# Tuning an antibody Fv against a HicB-like antitoxin

Target: MISFPSIKLTVNFIKDRKQVVAYSPALDISTVGKSEKHAKKRFQELVHIFLKDISERNVVAEVLTELGWRKITAPNRKSTWMPPDVHSINLKIPMVA

Starting Fv: VH: QVQLVQSGAEVKKPGSSVKVSCKASGGYLKYLRISWVRQAPGQGLEWMGWINQFDRKENYAQKFQGRVIITADESSNTAYMELNSLKSEDTAVYYCAKSRPGSSSDSGETSLGPLDIWGQGTMVTVSS VL: DIVLTQTPLSLPVSLGDQASISCRSSQSLVNSNGNNYLHWYLQKPGQSPKLLIYKASNRESGVPDRFSGSGSGTDFTLKISRVEAEDLGVYFCSQTISIFTTTFGAGTKLELK

The predicted pose of the binder on its target:
């Protein structure tokens, strides 16, 4: 079993007319809000749904590999996934059930 | 490796609609960014739009806004492009293609990758 | 919209010639991460486009090293050091600097004299 601890993800906020788009290059998903704060909140919910979906379908490795993530195993530690873009900030993302 | 296989050629009358399918194999289409690109005979490539299935946000080129509907069905692993109110100038080969994931800078500027996997194309002929 | 202008539109060559195709963008294609989001495709007759060069200068896997891409900002070049018969077809540049839109150049037909 591979767990998803707290993961640093880059999230970009792009103004599109009177809306703000939140986008993750690492996950290639987006959402829209009426403000950056609103878009961030909706995006955190979206990431949870995405991670839960791939875990429940047992396709984590296939999906993350296609998105350019790498599985890293320390000699004395469990495996973890490293996103393709190492430039990130810490975001609190709910654990995938 | 992901592969994209499209539905067969179609002949349509003006004013009708066409729905082209694009089935993925070797991957899960639900997690891919699929674009649609068309090419009129002897002409260049014209991007039509793409869809993100998780929040159902479509992004269509302005030229096709209101006439194109891009959808996907996860149970069949298939994307669809429907073009309505067909005219003779819509005669073209229609391609589906997968984008390579995007990347960003430290300042948050974000760009997408190229279209790295293409379907074989579907000829749609619109004739009176 | 970002406009890509390719020159020439038709490039007659003999086999073994060097070929050079230009793509000029109406706006800068450089991301602040240092990469240029300009890509090159080859479309052979009756086939889908095939990715050759991504991010201005990176050869896609399986692409011969006689293909090279260069340029930055608004001016980009694709070079073929020794044209072979399998290289004939239409070359397109494309940009993906924005996450919402993609545009293509009009194409350059590489053909025998």
């Amino acid at each position: 079993m591979i767990s998803f601890p707290s993961i640093k993800l880059t999230v970009n906020f792009i103004k599109d007319r009177k809306q703000v788009v939140a986008y993750s290059p690492a996950l290639d998903i987006s959402t829209v809000g009426k403000s950056e704060k609103h878009a961030k909140k909706r995006f955190q919910e979206l990431v949870h749904i995405f991670l839960k979906d791939i875990s429940e379908r047992n396709v984590v490795a296939e999906v993350l590999t296609e998105l350019g993530w790498r599985k890293i195993t320390a000699p004395n530690r469990k495996s973890t996934w490293m996103p393709p873009d190492v430039h990130s900030i810490n975001l609190k993302i709910p654990m995938v059930a | 490796q992901v592969q994209l296989v499209q539905s067969g050629a179609e002949v349509k009358k003006p004013g009708s609609s066409v729905k082209v399918s694009c089935k993925a194999s070797g991957g899960y289409l639900k997690y891919l960014r699929i674009s649609w690109v068309r090419q009129a005979p002897g002409q260049g490539l014209e991007w039509m739009g793409w869809i993100n299935q998780f929040d159902r946000k479509e992004n269509y080129a302005q030229k096709f806004q209101g006439r194109v509907i891009i959808t996907a069905d996860e149970s069949s692993n298939t994307a669809y492009m429907e073009l309505n109110s067909l005219k003779s100038e819509d005669t073209a080969v229609y391609y589906c293609a997968k984008s390579r994931p995007g990347s960003s800078s430290d300042s948050g500027e974000t760009s997408l990758g190229p279209l790295d996997i293409w379907g074989q194309g579907t000829m749609v002929t619109v004739s009176s | 919209d970002i406009v890509l202008t390719q020159t020439p539109l038709s490039l007659p060559v003999s086999l073994g010639d060097q070929a050079s195709i230009s793509c000029r963008s109406s706006q800068s294609l450089v991301n602040s991460n240092g990469n240029n989001y300009l890509h090159w495709y080859l479309q052979k007759p009756g086939q889908s486009p095939k990715l050759l060069i991504y991010k201005a200068s990176n050869r896609e896997s399986g692409v011969p090293d006689r293909f090279s891409g260069s340029g930055s900002g608004t001016d980009f070049t694709l070079k073929i050091s020794r044209v072979e018969a399998e290289d004939l077809g239409v070359y397109f540049c494309s940009q993906t600097i924005s996450i919402f839109t993609t545009t293509f150049g009009a194409g350059t037909k590489l053909e025998l004299k």

The target is a HicB-like antitoxin domain-containing protein from the Parcubacteria group, and the site spans β-strands and neighboring helices. Every structure and binding outcome here is computed, not measured. The antibody's heavy chain (HC) and light chain (LC) are each numbered sequentially, and residues without either label belong to the target. Each variant is built on the working design, the best so far, and compared with it. The starting Fv has no reliable binding pose.

## The CDR-H2 and CDR-H3 loops

The first variant pairs HC D55N in CDR-H2 with LC I99L in CDR-L3; neither original residue has known contacts. The predicted interaction loses strength against the starting design. The pose stays uncertain, so contacts offer no explanation.

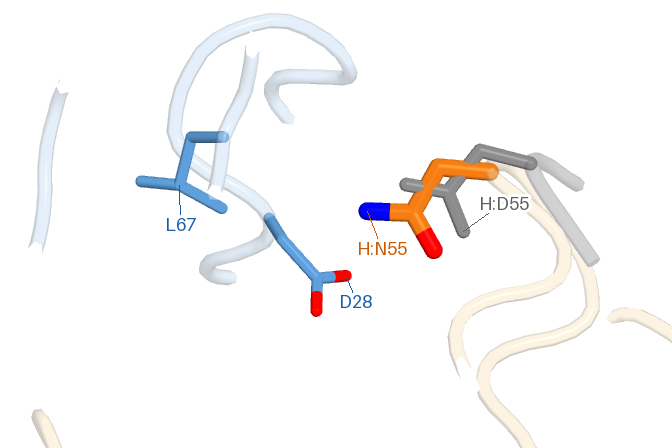
HC D55N near Asp28 and Leu67, with the old binder overlaid on the new pose (old side chain gray, new one orange, target residues blue). Here and below, any dashes link polar atoms that lie close in one sampled model; the text goes by what most predictions agree on, which may be fewer bonds.

HC D55N alone exchanges that carboxylate for a neutral amide. As far as predicted binding goes, it is detrimental, and again no pose settles. It could account for the preceding loss, leaving the effect of LC I99L unknown.

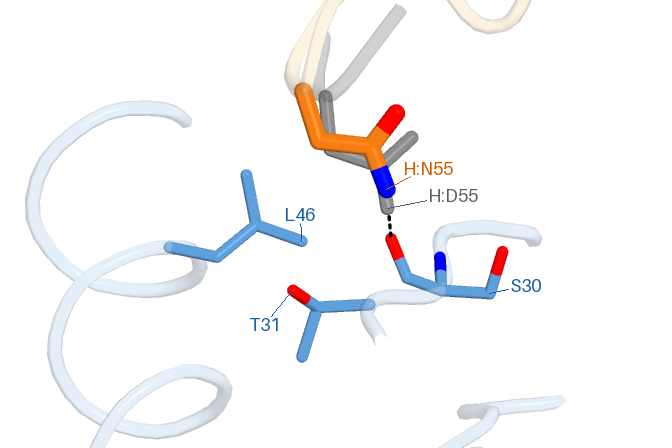
HC D55N with Ser30, Thr31 and Leu46.

HC G102E puts an acidic side chain on a CDR-H3 glycine with no established partner. When it is introduced, predicted binding declines. The model still cannot place the antibody, so the cause is unclear.

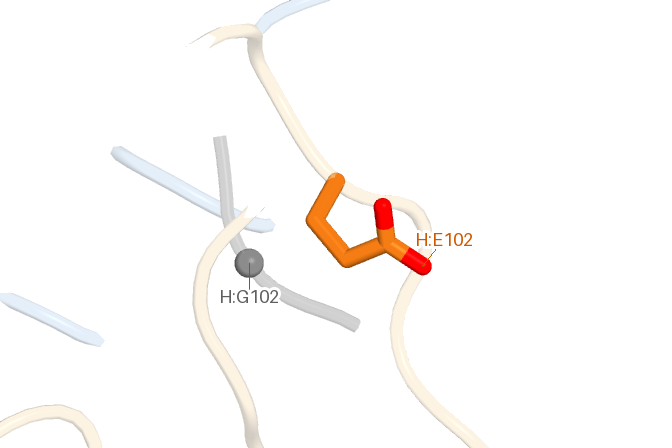
HC G102E, with the old binder overlaid on the new pose and no target residue close enough to draw.

HC L112Y makes another unplaced CDR-H3 residue aromatic. With it included, the binder is expected to underperform the working design. No dependable contacts emerge to say why.

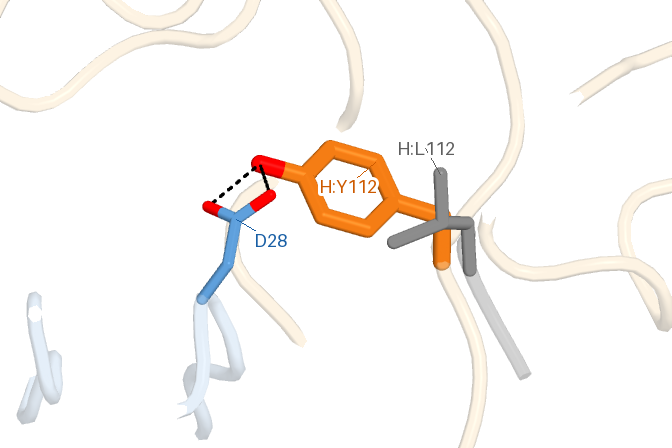
HC L112Y near Asp28, with the old binder overlaid on the new pose.

HC K57M replaces a CDR-H2 lysine, also without known contacts, with an uncharged chain of similar reach. The model returns improved binding, and this becomes the working design. A defined pose appears, with HC Met57 against Ser30. Methionine probably lies on this strand more easily because it has no charge to bury.

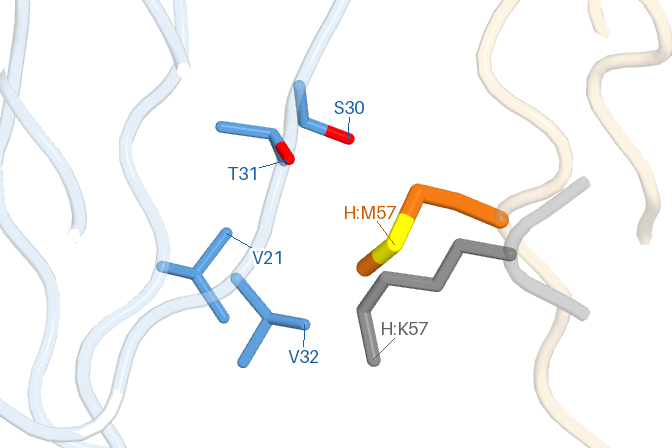
HC K57M with Val21, Ser30, Thr31 and Val32.

The next mutation is HC N52F, at a CDR-H2 asparagine that hydrogen-bonds to the backbone of Asp28. The predicted outcome is a decline. The phenylalanine meets Ile29, and the HC Gly102 backbone gains a hydrogen bond to Asp28. However, HC Tyr28 leaves Glu62, HC Asp55 leaves Ile29, and HC Lys98 stops packing on Glu66. The ring cannot replace the asparagine's bond, and its bulk likely disturbs the wider fit.

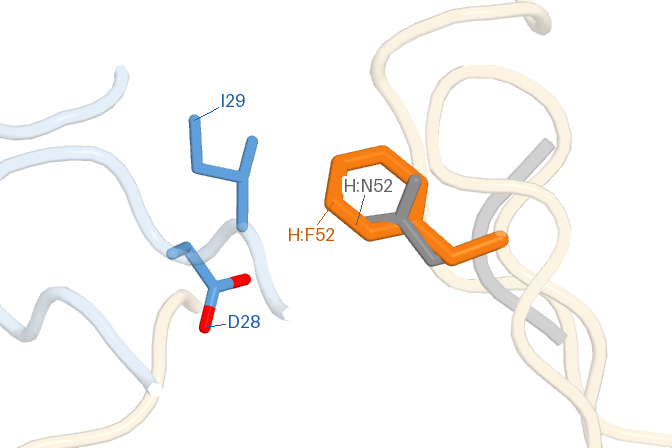
HC N52F with Asp28 and Ile29.

## CDR-H1 and the target's helices

HC G26Q/Y31L changes a glycine that grazes Glu62 and a tyrosine that rests on Phe50, Ile54 and Val63 while hydrogen-bonding to Asp53 and Arg57. The modelled interaction loses a great deal of strength, and the pose becomes unreliable. The tyrosine had more to lose, but this pair cannot separate the two effects.

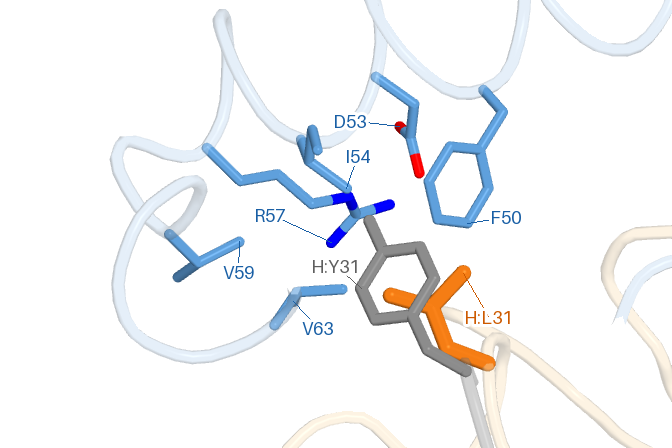
HC Y31L with Phe50, Asp53, Ile54, Arg57, Val59 and Val63.

HC G27I/Y31H puts histidine in the tyrosine's place and a branched side chain on a glycine whose backbone hydrogen-bonds to Glu62. For predicted binding, the pair is strongly detrimental, and no firm pose remains. Histidine may be too short and polar for the hydrophobic patch, or isoleucine may distort the loop.

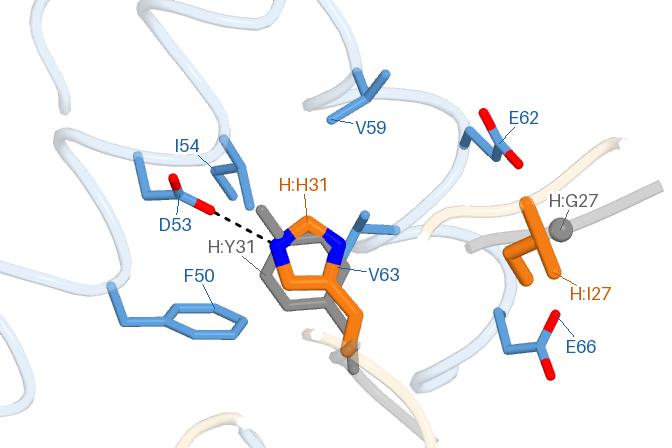
HC G27I/Y31H with Phe50, Asp53, Ile54, Glu62, Val63 and Glu66.

HC Y31L on its own removes the same ring and hydroxyl. When it is introduced, predicted binding falls sharply and the pose is lost, so this mutation suffices without HC G26Q. Grease alone seems insufficient here: tyrosine both covers the nonpolar patch and reaches its charged rim.

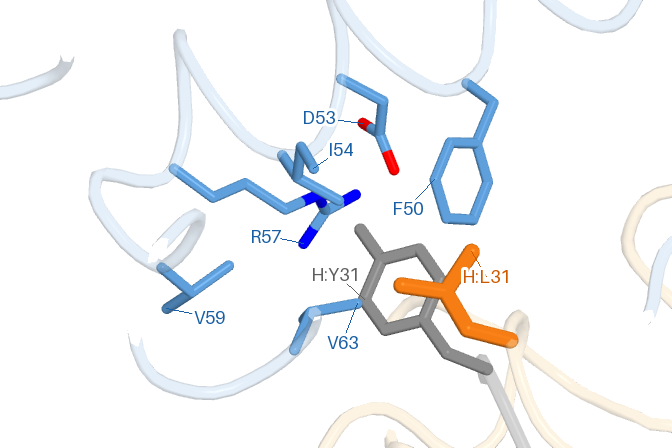
HC Y31L with Phe50, Asp53, Ile54, Arg57, Val59 and Val63.

HC Y31W/L32W enlarges that ring and the adjacent leucine, which only brushes Glu66. With both included, the binder is expected to fall far short of the working design, and it has no dependable pose. Tryptophan lacks the hydroxyl, and two indoles may overcrowd the loop, though neither mutation is tested alone.

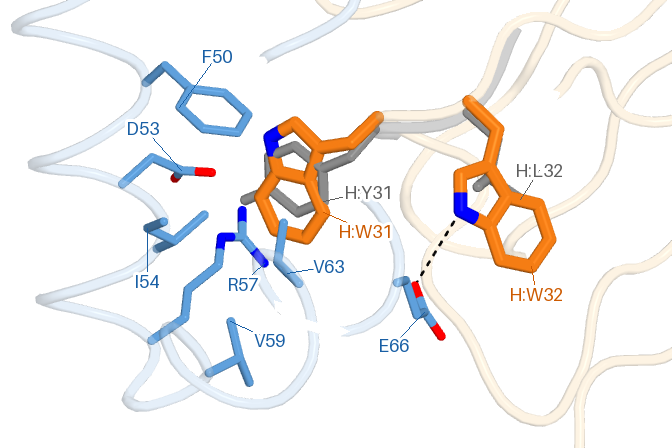
HC Y31W/L32W with Phe50, Asp53, Ile54, Arg57, Val63 and Glu66.

## CDR-H2 and CDR-H3 across the strands and helices

HC D55M replaces an aspartate that now contacts Ile29, Ser30 and Leu46 and hydrogen-bonds to both the side chain and backbone of Ser30. The model reports essentially unaltered binding, and the aspartate stays. Methionine keeps Ile29 and Ser30 but forms no hydrogen bonds, and the pose shifts. HC Tyr28 gains contacts with Val63 and Glu66, and HC Leu32 with Glu66. Meanwhile HC Met57 leaves Ser30, and HC Lys98 loses its salt bridge to Glu66. These gains and losses appear to cancel.

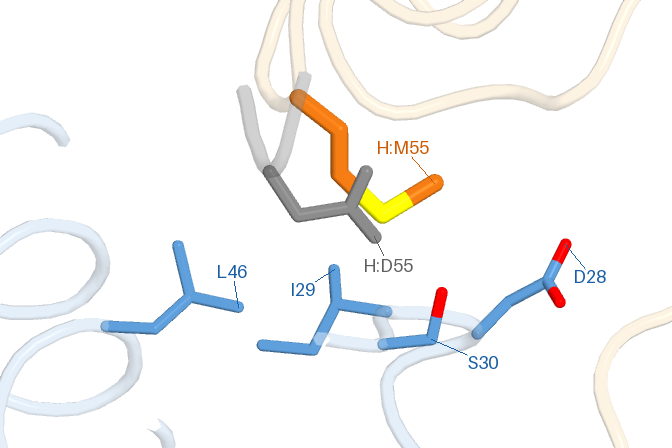
HC D55M with Asp28, Ile29, Ser30 and Leu46.

In CDR-H3, HC G108P stiffens a glycine that lightly touches Asn12. The predicted outcome is a steep decline, with no trustworthy pose. So slight a contact hardly explains this; the loop may need a backbone shape that proline forbids.

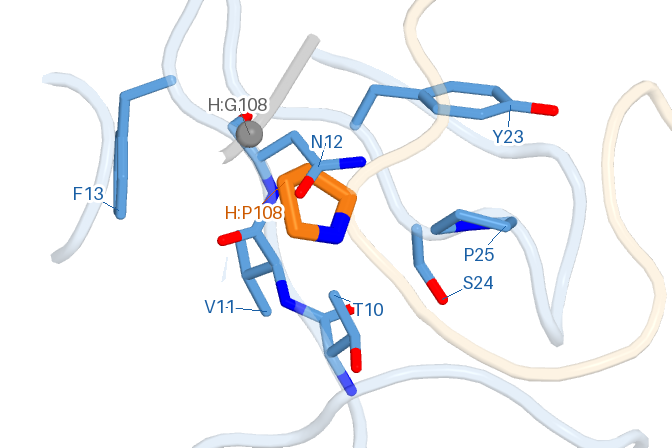
HC G108P overlaid on the earlier pose, near Thr10, Asn12, Phe13, Tyr23 and Pro25.

HC G108S/L112A gives that glycine a small side chain and trims a leucine that has no consistent target contact. The computed interaction is far weaker, and the pose is again uncertain. A need for glycine would fit both substitutions at HC position 108, but the leucine may also support the loop.

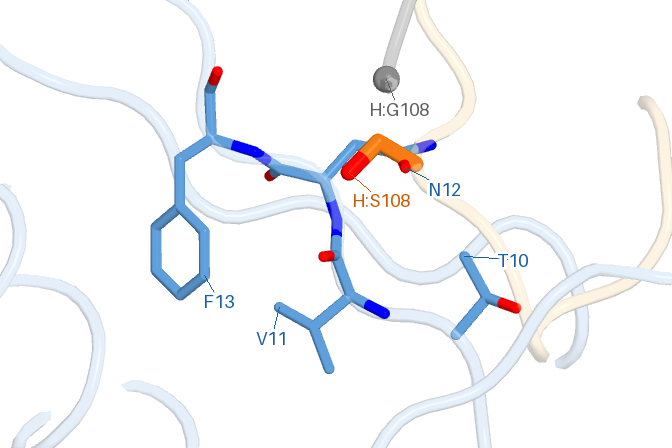
HC G108S overlaid on the earlier pose, near Thr10, Val11, Asn12 and Phe13.

HC S105R puts a long, positive side chain on a serine with no regular partner on the target. It is predicted to be highly detrimental, and the antibody no longer docks reliably. No lost contact explains this, though arginine may simply not fit.

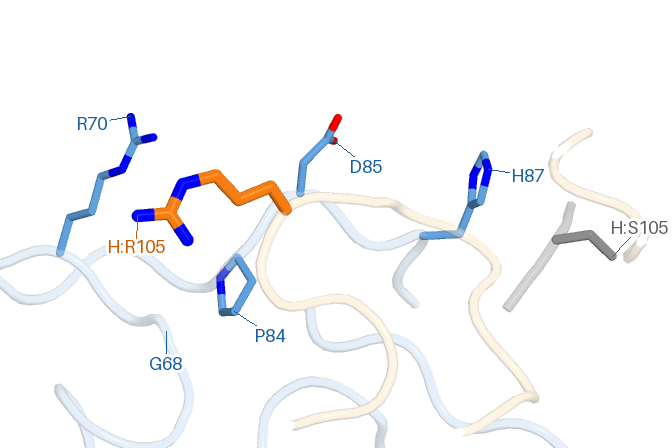
HC S105R overlaid on the earlier pose, near Gly68, Arg70, Pro84, Asp85 and His87.

Back in CDR-H2, HC F54L shrinks a phenylalanine nestled against Ile29, Leu46, Ile49 and Phe50. When it is introduced, modelled binding declines. Leucine reaches only Phe50, HC Lys98 stops packing on Glu66, and HC Glu74 comes near the like-charged Asp53. The broad ring probably spans this hydrophobic hollow between strand and helix as leucine cannot.

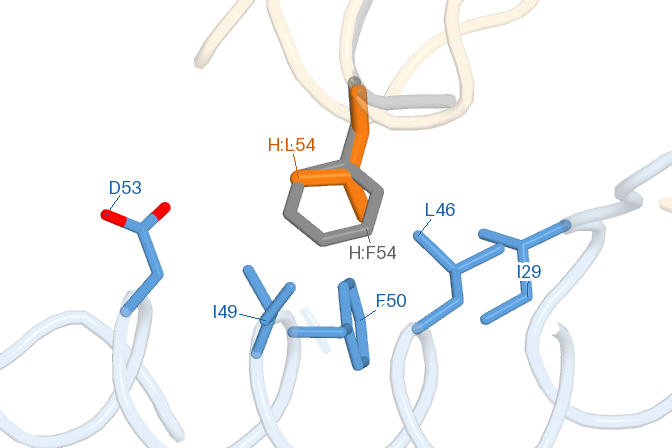
HC F54L with Ile29, Leu46, Ile49, Phe50 and Asp53.

HC P114A relaxes a CDR-H3 proline that makes no lasting contact with the target. With it included, the binder is expected to underperform by a wide margin, and its pose is undefined. Contacts do not explain the loss; proline may hold the long loop in shape.

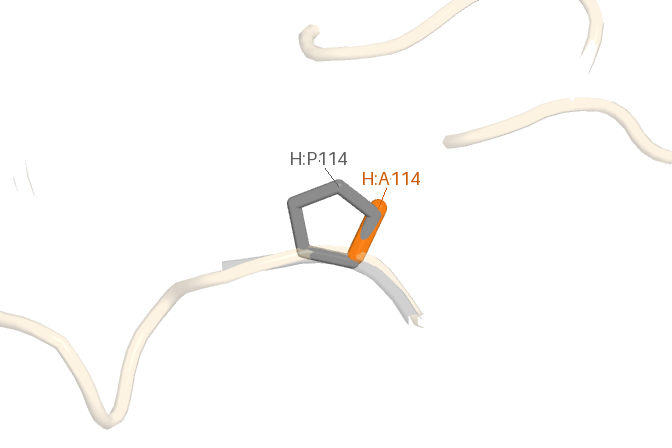
HC P114A overlaid on the earlier pose, with no target residue close enough to draw.

## The Ile14–Tyr23 patch and the helical rim

LC I99F puts a ring in place of a CDR-L3 isoleucine lying against Ile14 and Tyr23. The model returns greatly improved binding, and the mutation joins HC K57M in the working design. Phenylalanine keeps both partners, HC Met57 reaches Val21, and HC Val2 meets Glu66, although HC Asp55 leaves Ile29. The larger, flatter side chain likely covers the patch better and helps seat the neighboring loops.

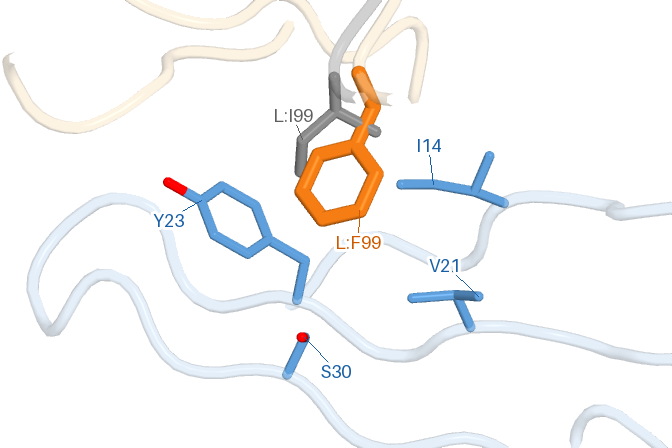
LC I99F with Ile14, Val21, Tyr23 and Ser30.

HC K30R/T110P changes two loops. The CDR-H1 lysine forms a salt bridge with Asp53 near the like-charged Arg57, while the CDR-H3 threonine hydrogen-bonds to Asn12 and contacts Ile14 and Tyr23. The predicted outcome is an improvement, and both mutations are kept. Arginine retains the bridge and now packs against Arg57 despite their shared charge. Proline trades the hydrogen bond for packing on Asn12, keeping Ile14 and Tyr23. HC Phe54 gains Asp53, while HC Val2 leaves Glu66 and HC Ser104 leaves Asn12. Arginine's broad, flat tip or a stiffer CDR-H3 could be responsible; neither is tested separately.

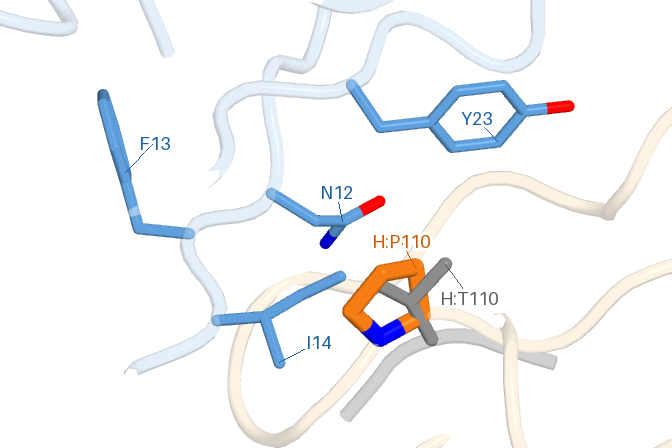
HC T110P with Asn12, Phe13, Ile14 and Tyr23.

## The whole interface

The best design carries HC K30R/K57M/T110P and LC I99F. It has a confident pose and is predicted to bind far better than the start.

Final Fv: VH: QVQLVQSGAEVKKPGSSVKVSCKASGGYLRYLRISWVRQAPGQGLEWMGWINQFDRMENYAQKFQGRVIITADESSNTAYMELNSLKSEDTAVYYCAKSRPGSSSDSGEPSLGPLDIWGQGTMVTVSS VL: DIVLTQTPLSLPVSLGDQASISCRSSQSLVNSNGNNYLHWYLQKPGQSPKLLIYKASNRESGVPDRFSGSGSGTDFTLKISRVEAEDLGVYFCSQTISFFTTTFGAGTKLELK

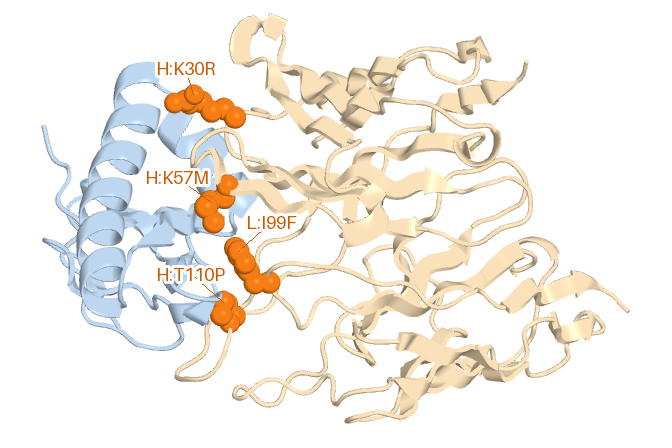
The final complex, with the target pale blue, the binder pale orange and side chains that differ from the start as orange spheres.

The predictions favor aromatic rings on three patches: HC Tyr31 over Phe50, Ile54 and Val63, with its hydroxyl toward Asp53; HC Phe54 among Ile29, Leu46, Ile49 and Phe50; and LC Phe99 on Ile14 and Tyr23, joined there by HC Pro110. Over Val21, Ser30 and Val32, they prefer uncharged HC Met57 to lysine.

Polar contacts surround this packing. Compact HC Asn52 bonds to the Asp28 backbone, and HC Asp55 bonds to Ser30, although methionine does about as well there. Salt bridges pair HC Arg30 with Asp53, HC Arg33 with Asp28, HC Glu74 with Arg57, and HC Lys98 with Glu66, though their individual worth is untested.

The models argue against replacing HC Tyr31, shrinking HC Phe54, or adding bulk at HC Asn52 or HC Ser105. They also favor keeping HC Gly108 and HC Pro114, which make little or no contact with the target but probably shape the loop that does.